Side-chain changes at the interface between a nanobody and a DUF503 domain-containing protein

The target is a DUF503 domain-containing protein from unclassified Candidatus Aminicenantes: MIIGLLEIELYFPSSHSLKEKRKILHRIKDKIQKKYNVALAELDYLDKWQRSRLGFVTLNNNKNLIVSIFNKIITEIDFLAEGEITFHQVNFW

The starting nanobody, numbered sequentially like the target, is: QLQLVESGGGLVQAGGSMRLSCAASGFGVIVSMGWHRQAPGKQRELVAKIRGDDTVYDDSVKGRFTISRDNTKNTVYLQMNSLKVEDTAVYYCAALVFRRGRYRFYWGQGTQVTVSS

All structures and outcomes here are computed, so a gain or loss reflects a predicted interface and not a measured affinity.

The first mutant changes R to E at position 102 in the binder's CDR3, and the predicted effect is negative. The arginine only grazes target H88, yet with glutamate the nanobody has no reliable placement. So faint a contact explains little, although added negative charge may suit this acidic site poorly.

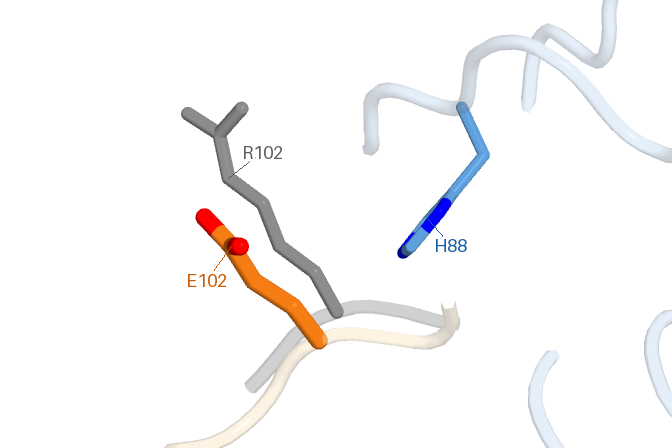
R to E at position 102 beside target H88, with the old side chain gray, the new one orange and the target blue. Throughout, dashed lines are the polar contacts of just the one model drawn; the text counts only contacts that most of the models share.

Changing R to K at position 51 in CDR2 is predicted to impair binding. R51 hydrogen bonds to the backbone of target T75 and rests against F79 in the same helix, whereas the mutant cannot be placed with confidence. Since lysine keeps the charge, arginine's reach or flat guanidinium group probably matters.

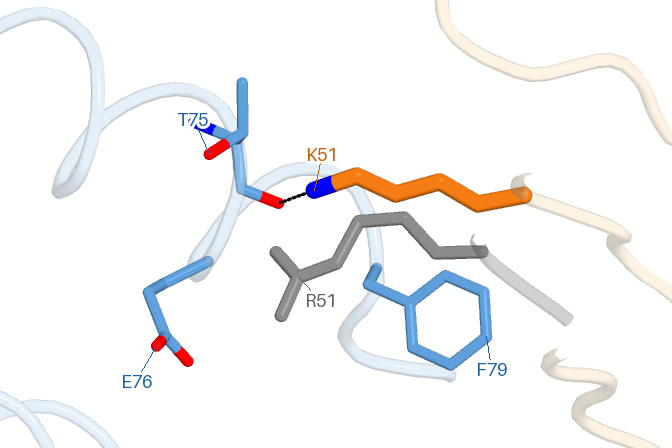
R to K at position 51, with target T75, E76 and F79.

Together, S to T at position 32 in CDR1, L to F at position 96 and F to Y at position 105, both in CDR3, give a large predicted gain. T32 keeps the hydrogen bond to target D78. Where leucine touches only D78, F96 also covers target I74 and T75. Y105 retains the contact with target E84 and adds packing and hydrogen bonds to D78 and I85, the latter bond through the backbone. Binder K49 trades its salt bridge with target D78 for a bond to the F79 backbone. The added ring and hydroxyl plausibly fit between helix and strand, though neither is tested alone. This becomes the best design so far.

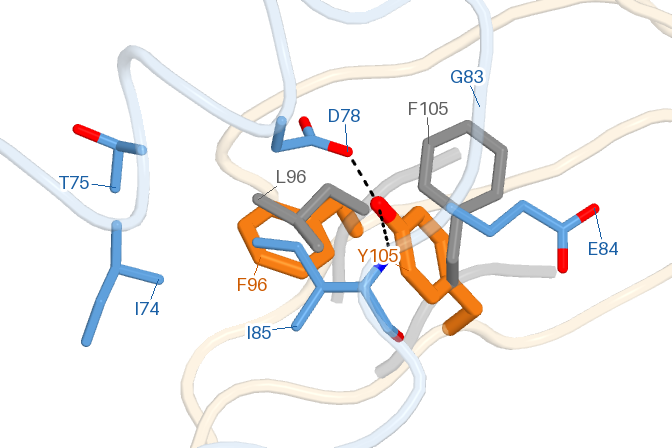
F to Y at position 105 and L to F at position 96, with target I74, T75, D78, E84 and I85.

The next mutant combines K to Y at position 49 in CDR2, R to T at position 102 and Y to I at position 105, and is predicted to be strongly deleterious. No dependable pose emerges. Isoleucine cannot supply the hydroxyl bonds of Y105, and tyrosine is unlikely to replace lysine against the backbone of target D78, F79 and A81.

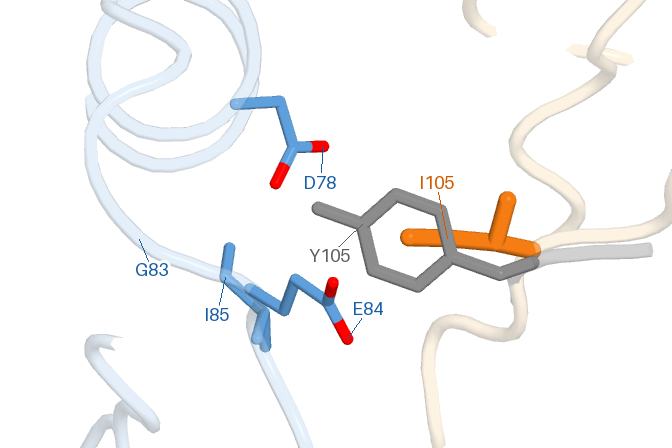
Y to I at position 105, with target D78, G83, E84 and I85.

With R to M at position 51, D to L at position 54 in CDR2 and Y to V at position 103 in CDR3, the modelled interface deteriorates sharply. R51 and D54 ordinarily touch target F79, while Y103 hydrogen bonds to target N71 and spans I74, T75 and H88. The mutant's placement is uncertain, but valine seems too small for that span, and methionine lacks arginine's hydrogen bond donors.

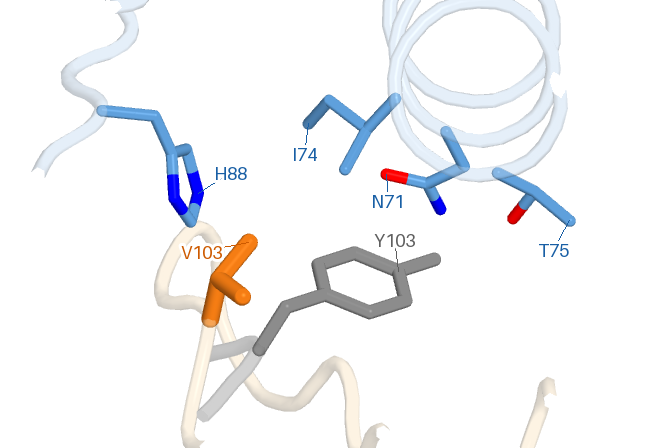
Y to V at position 103, with target N71, I74, T75 and H88.

A large predicted loss follows K to I at position 49 with T to N at position 55, both in CDR2. The complex is no longer modelled with confidence. T55 scarcely reaches target F79, so the likelier cause is removal of the lysine amine that bonds to the target backbone.

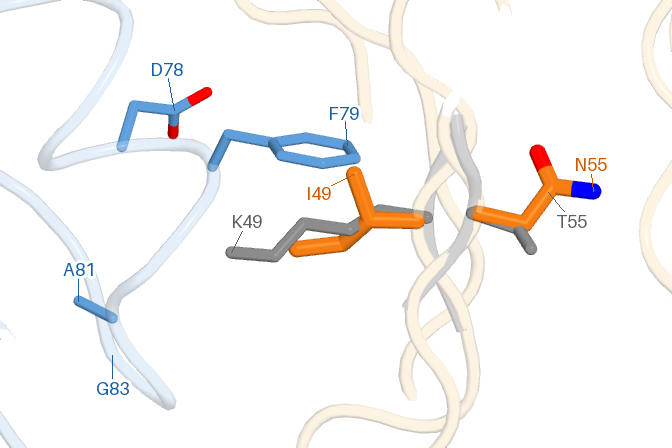
K to I at position 49 and T to N at position 55, overlaid on the earlier pose near target D78, F79 and A81.

For R to K at position 102 with Y to F at position 105, the predicted effect is negative. Lysine, like arginine, merely brushes target H88. F105 touches target E84 but gives up D78 and I85, and binder F96 loses target T75. This points to the tyrosine hydroxyl, although the lysine may contribute.

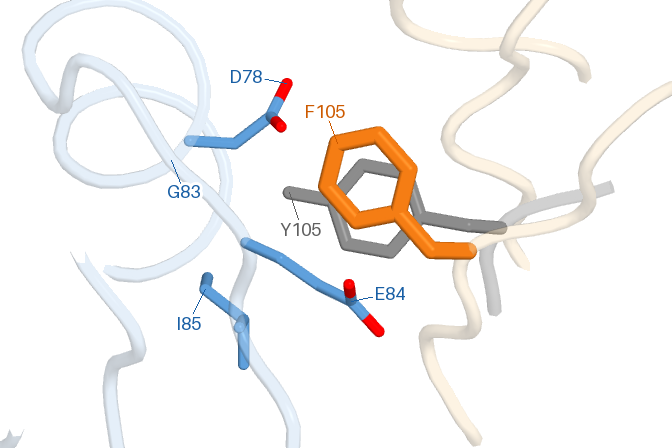
Y to F at position 105, with target D78, G83, E84 and I85.

When V to N at position 56 in CDR2 accompanies R to Y at position 102, the modelled interface improves. N56 preserves valine's packing against target F79 and adds a hydrogen bond to its backbone, while Y102 makes only glancing contact with target H88. Elsewhere, binder E45 meets target P13 and binder K49 loses its bond to F79. An amide may suit the exposed backbone near the helix end, but the two changes cannot be separated. Both are carried forward.

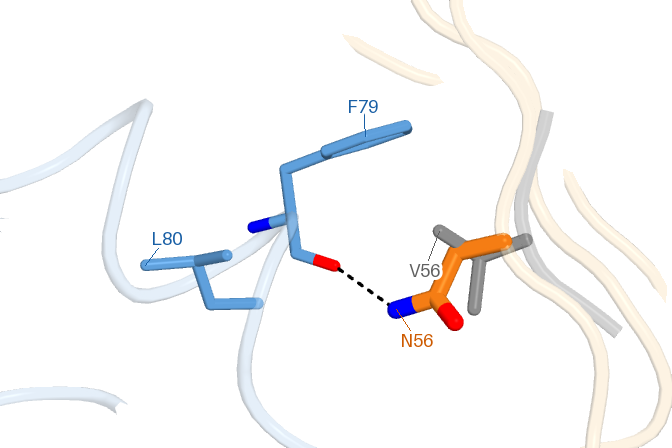
V to N at position 56, with target F79 and L80.

On its own, R to E at position 51 is predicted to impair binding severely. In the best design so far, R51 forms a salt bridge with target E76 besides contacting T75 and F79. Glutamate yields no trustworthy pose, presumably because it turns that attraction into repulsion and cannot donate a bond to the backbone.

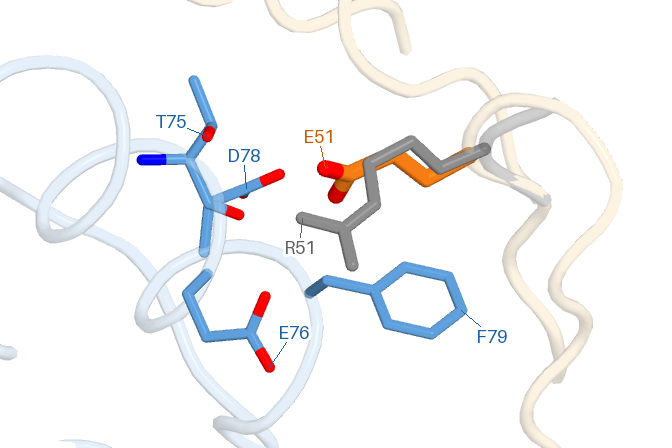
R to E at position 51, overlaid on the earlier pose near target T75, E76, D78 and F79.

Combining R to F at position 51, D to E at position 58 in CDR2 and Y to I at position 103 brings a large predicted loss. With the pose unresolved, the reasons are inferred. Phenylalanine cannot pair with target E76, isoleucine cannot hydrogen bond to target N71, and glutamate retains a negative charge at a position close to target E82.

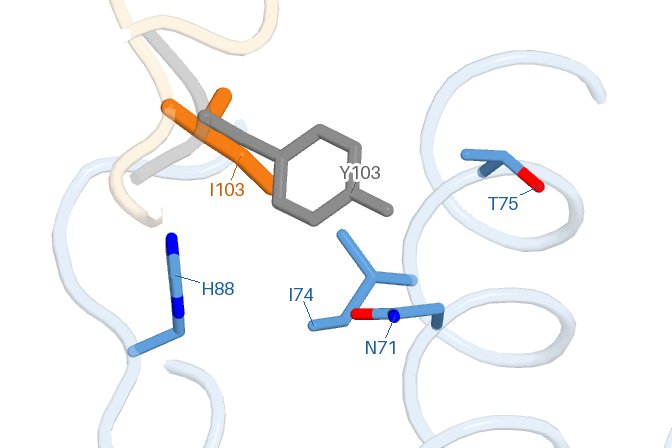
Y to I at position 103, overlaid on the earlier pose near target N71, I74, T75 and H88.

The change of T to S at position 32 restores the starting residue and is predicted to be beneficial. Both side chains hydrogen bond to target D78. With serine, however, binder K49 packs against D78 and regains its salt bridge, binder L46 reaches target A81, and binder D58 no longer lies near the like charge of target E82. The K49 bond to A81 and the binder's E45 contact with target P13 disappear. Removing a methyl group may let neighbouring residues settle around D78. The best design so far now carries serine.

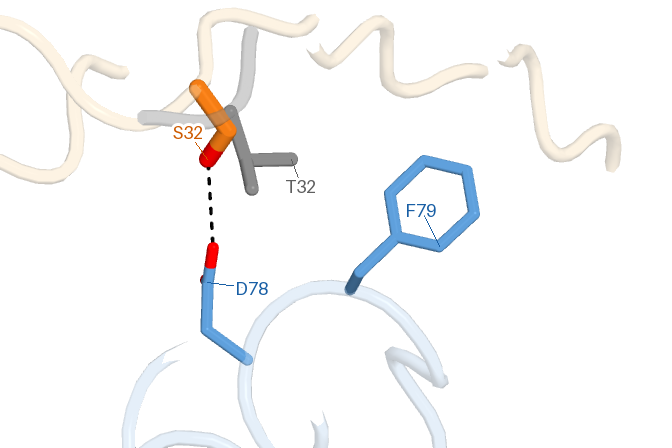
T to S at position 32, with target D78 and F79.

A mutant with K to Q at position 49, F to M at position 96 and Y to D at position 105 has a strongly negative predicted effect. Each replaced residue contacts target D78, and no convincing pose remains. Removing a positive charge and aromatic packing while placing an acid beside D78 probably undermines this patch.

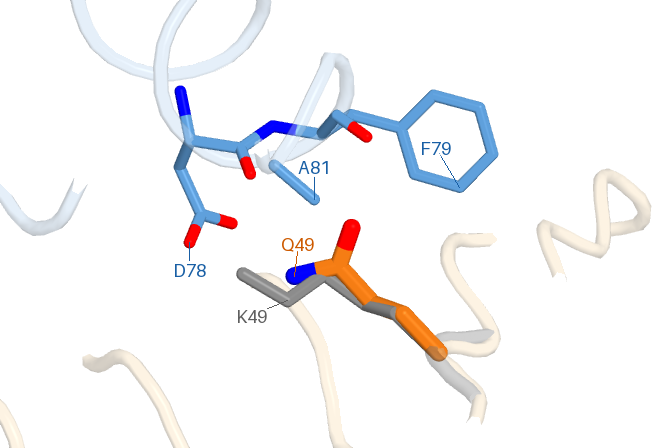
K to Q at position 49, overlaid on the earlier pose near target D78, F79 and A81.

Pairing R to I at position 51 with Y to D at position 103 is predicted to be highly deleterious. The nanobody has no well-defined position on the target. Isoleucine cannot make the polar contacts with target T75 and E76, and aspartate offers little to cover hydrophobic I74.

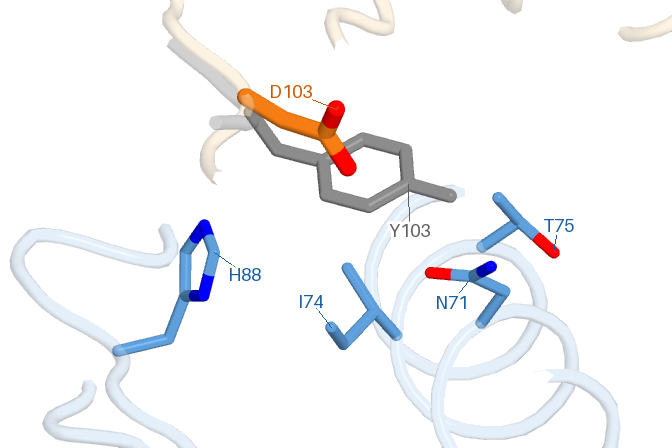
Y to D at position 103, overlaid on the earlier pose near target N71, I74, T75 and H88.

After S to R at position 32 and F to L at position 96, the modelled interface deteriorates greatly. R32 forms a salt bridge with target D78, but L96 loses target I74 and the pose shifts. New hydrogen bonds reach target N71, L80 and E84, while binder V31 leaves target T75 and framework Q43 releases target Y11 and Q50. Arginine may be too bulky here despite its complementary charge, though the smaller leucine could share responsibility.

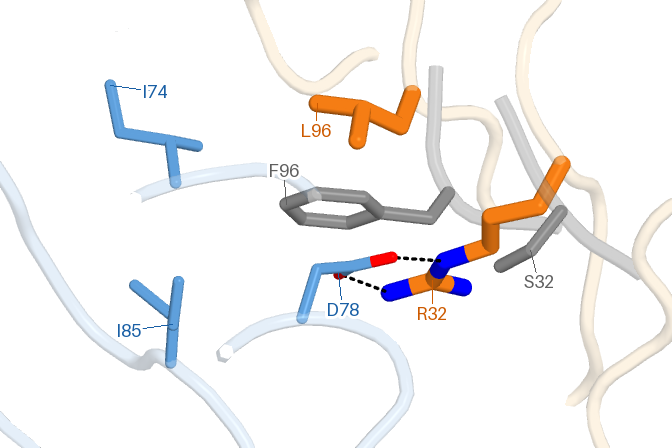
F to L at position 96 and S to R at position 32, with target I74, D78 and I85.

Changing D to L at position 54 and F to Y at position 96 produces a large predicted loss. D54 lies against target F79 and F96 against target I74 and D78, but the mutant cannot be positioned reliably. An added hydroxyl might crowd the site of F96, though the contacts do not establish which change is responsible.

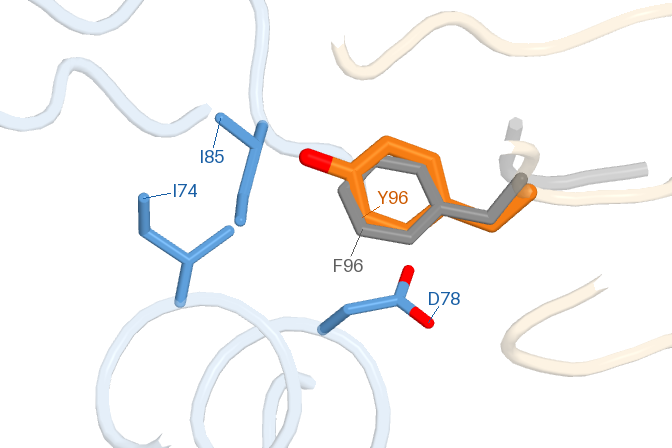
F to Y at position 96, with target I74, D78 and I85.

The combination of V to I at position 29 in CDR1, D to S at position 54 and Y to F at position 103 is predicted to impair binding. Position 29 has no persistent target contact either way, and S54 still touches target F79. F103 keeps the ring's packing and the backbone bond to target H88 but loses the hydrogen bond to N71, a plausible cause. Binder L46, K49 and N56 also lose contacts, while W107 gains packing against target E84.

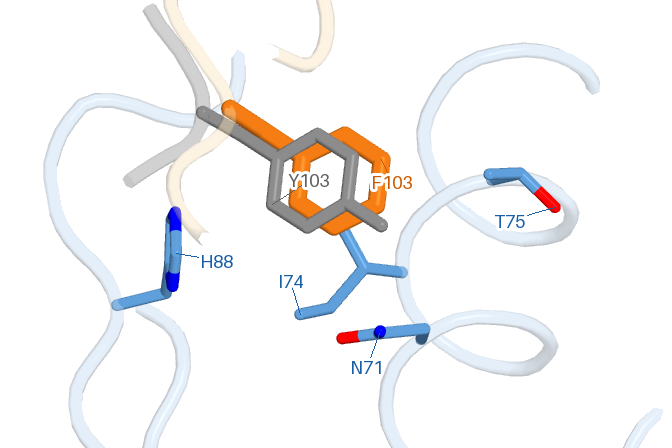
Y to F at position 103, with target N71, I74, T75 and H88.

For S to H at position 32, K to W at position 49 and R to F at position 51, the predicted effect is strongly negative. No credible pose is found. The rings remove the side chains that form salt bridges with target D78 and E76, and may also crowd the helix.

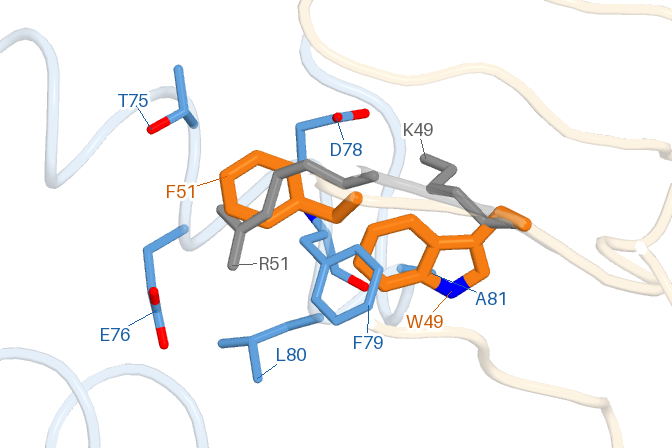
K to W at position 49 and R to F at position 51, overlaid on the earlier pose near target T75, E76, D78 and F79.

Introducing N to P at position 56, Y to N at position 103 and Y to W at position 105 gives a large predicted loss. The resulting arrangement is uncertain. Proline cannot reproduce the N56 bonds to the backbone of target F79 and L80, asparagine lacks the broad ring of Y103, and tryptophan probably fits differently against target D78.

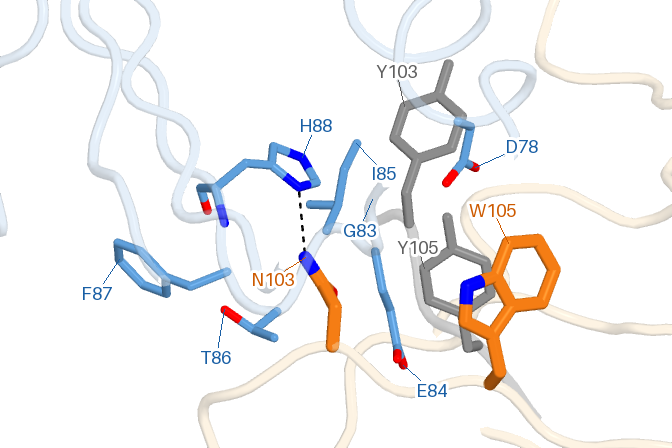
Y to W at position 105 and Y to N at position 103, with target D78 and G83 through H88.

The best design overall differs from the start by V to N at position 56, L to F at position 96, R to Y at position 102 and F to Y at position 105. Its interface is modelled with confidence and represents a large predicted gain.

Its sequence is: QLQLVESGGGLVQAGGSMRLSCAASGFGVIVSMGWHRQAPGKQRELVAKIRGDDTNYDDSVKGRFTISRDNTKNTVYLQMNSLKVEDTAVYYCAAFVFRRGYYRYYWGQGTQVTVSS

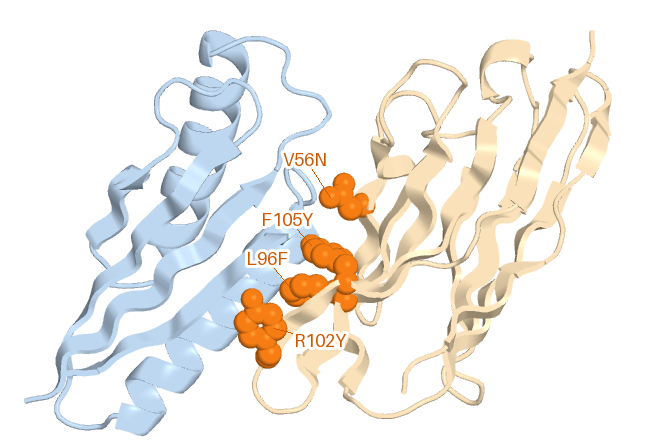
The final complex, with the target pale blue, the binder pale orange and side chains that differ from the start as orange spheres.

The predictions favor a binder that surrounds target D78 with a small hydroxyl side chain at position 32, lysine at 49, phenylalanine at 96 and tyrosine at 105. Along the same helix, they favor arginine at 51 for target T75 and E76, with binder D54 and N56 against F79 and the asparagine bonding to the backbone. Tyrosine at 103 links target N71 and I74 in the helix to H88 in the strand. Position 102 need not be positive, since Y102 packs against H88 and bonds to its backbone in the final model.

Single changes argue against glutamate at 51 or 102, lysine at 51 and threonine at 32. Combined changes suggest, less directly, avoiding bulk at 32, replacement of K49 or F96, and loss of either the ring or the hydroxyl at 103 and 105.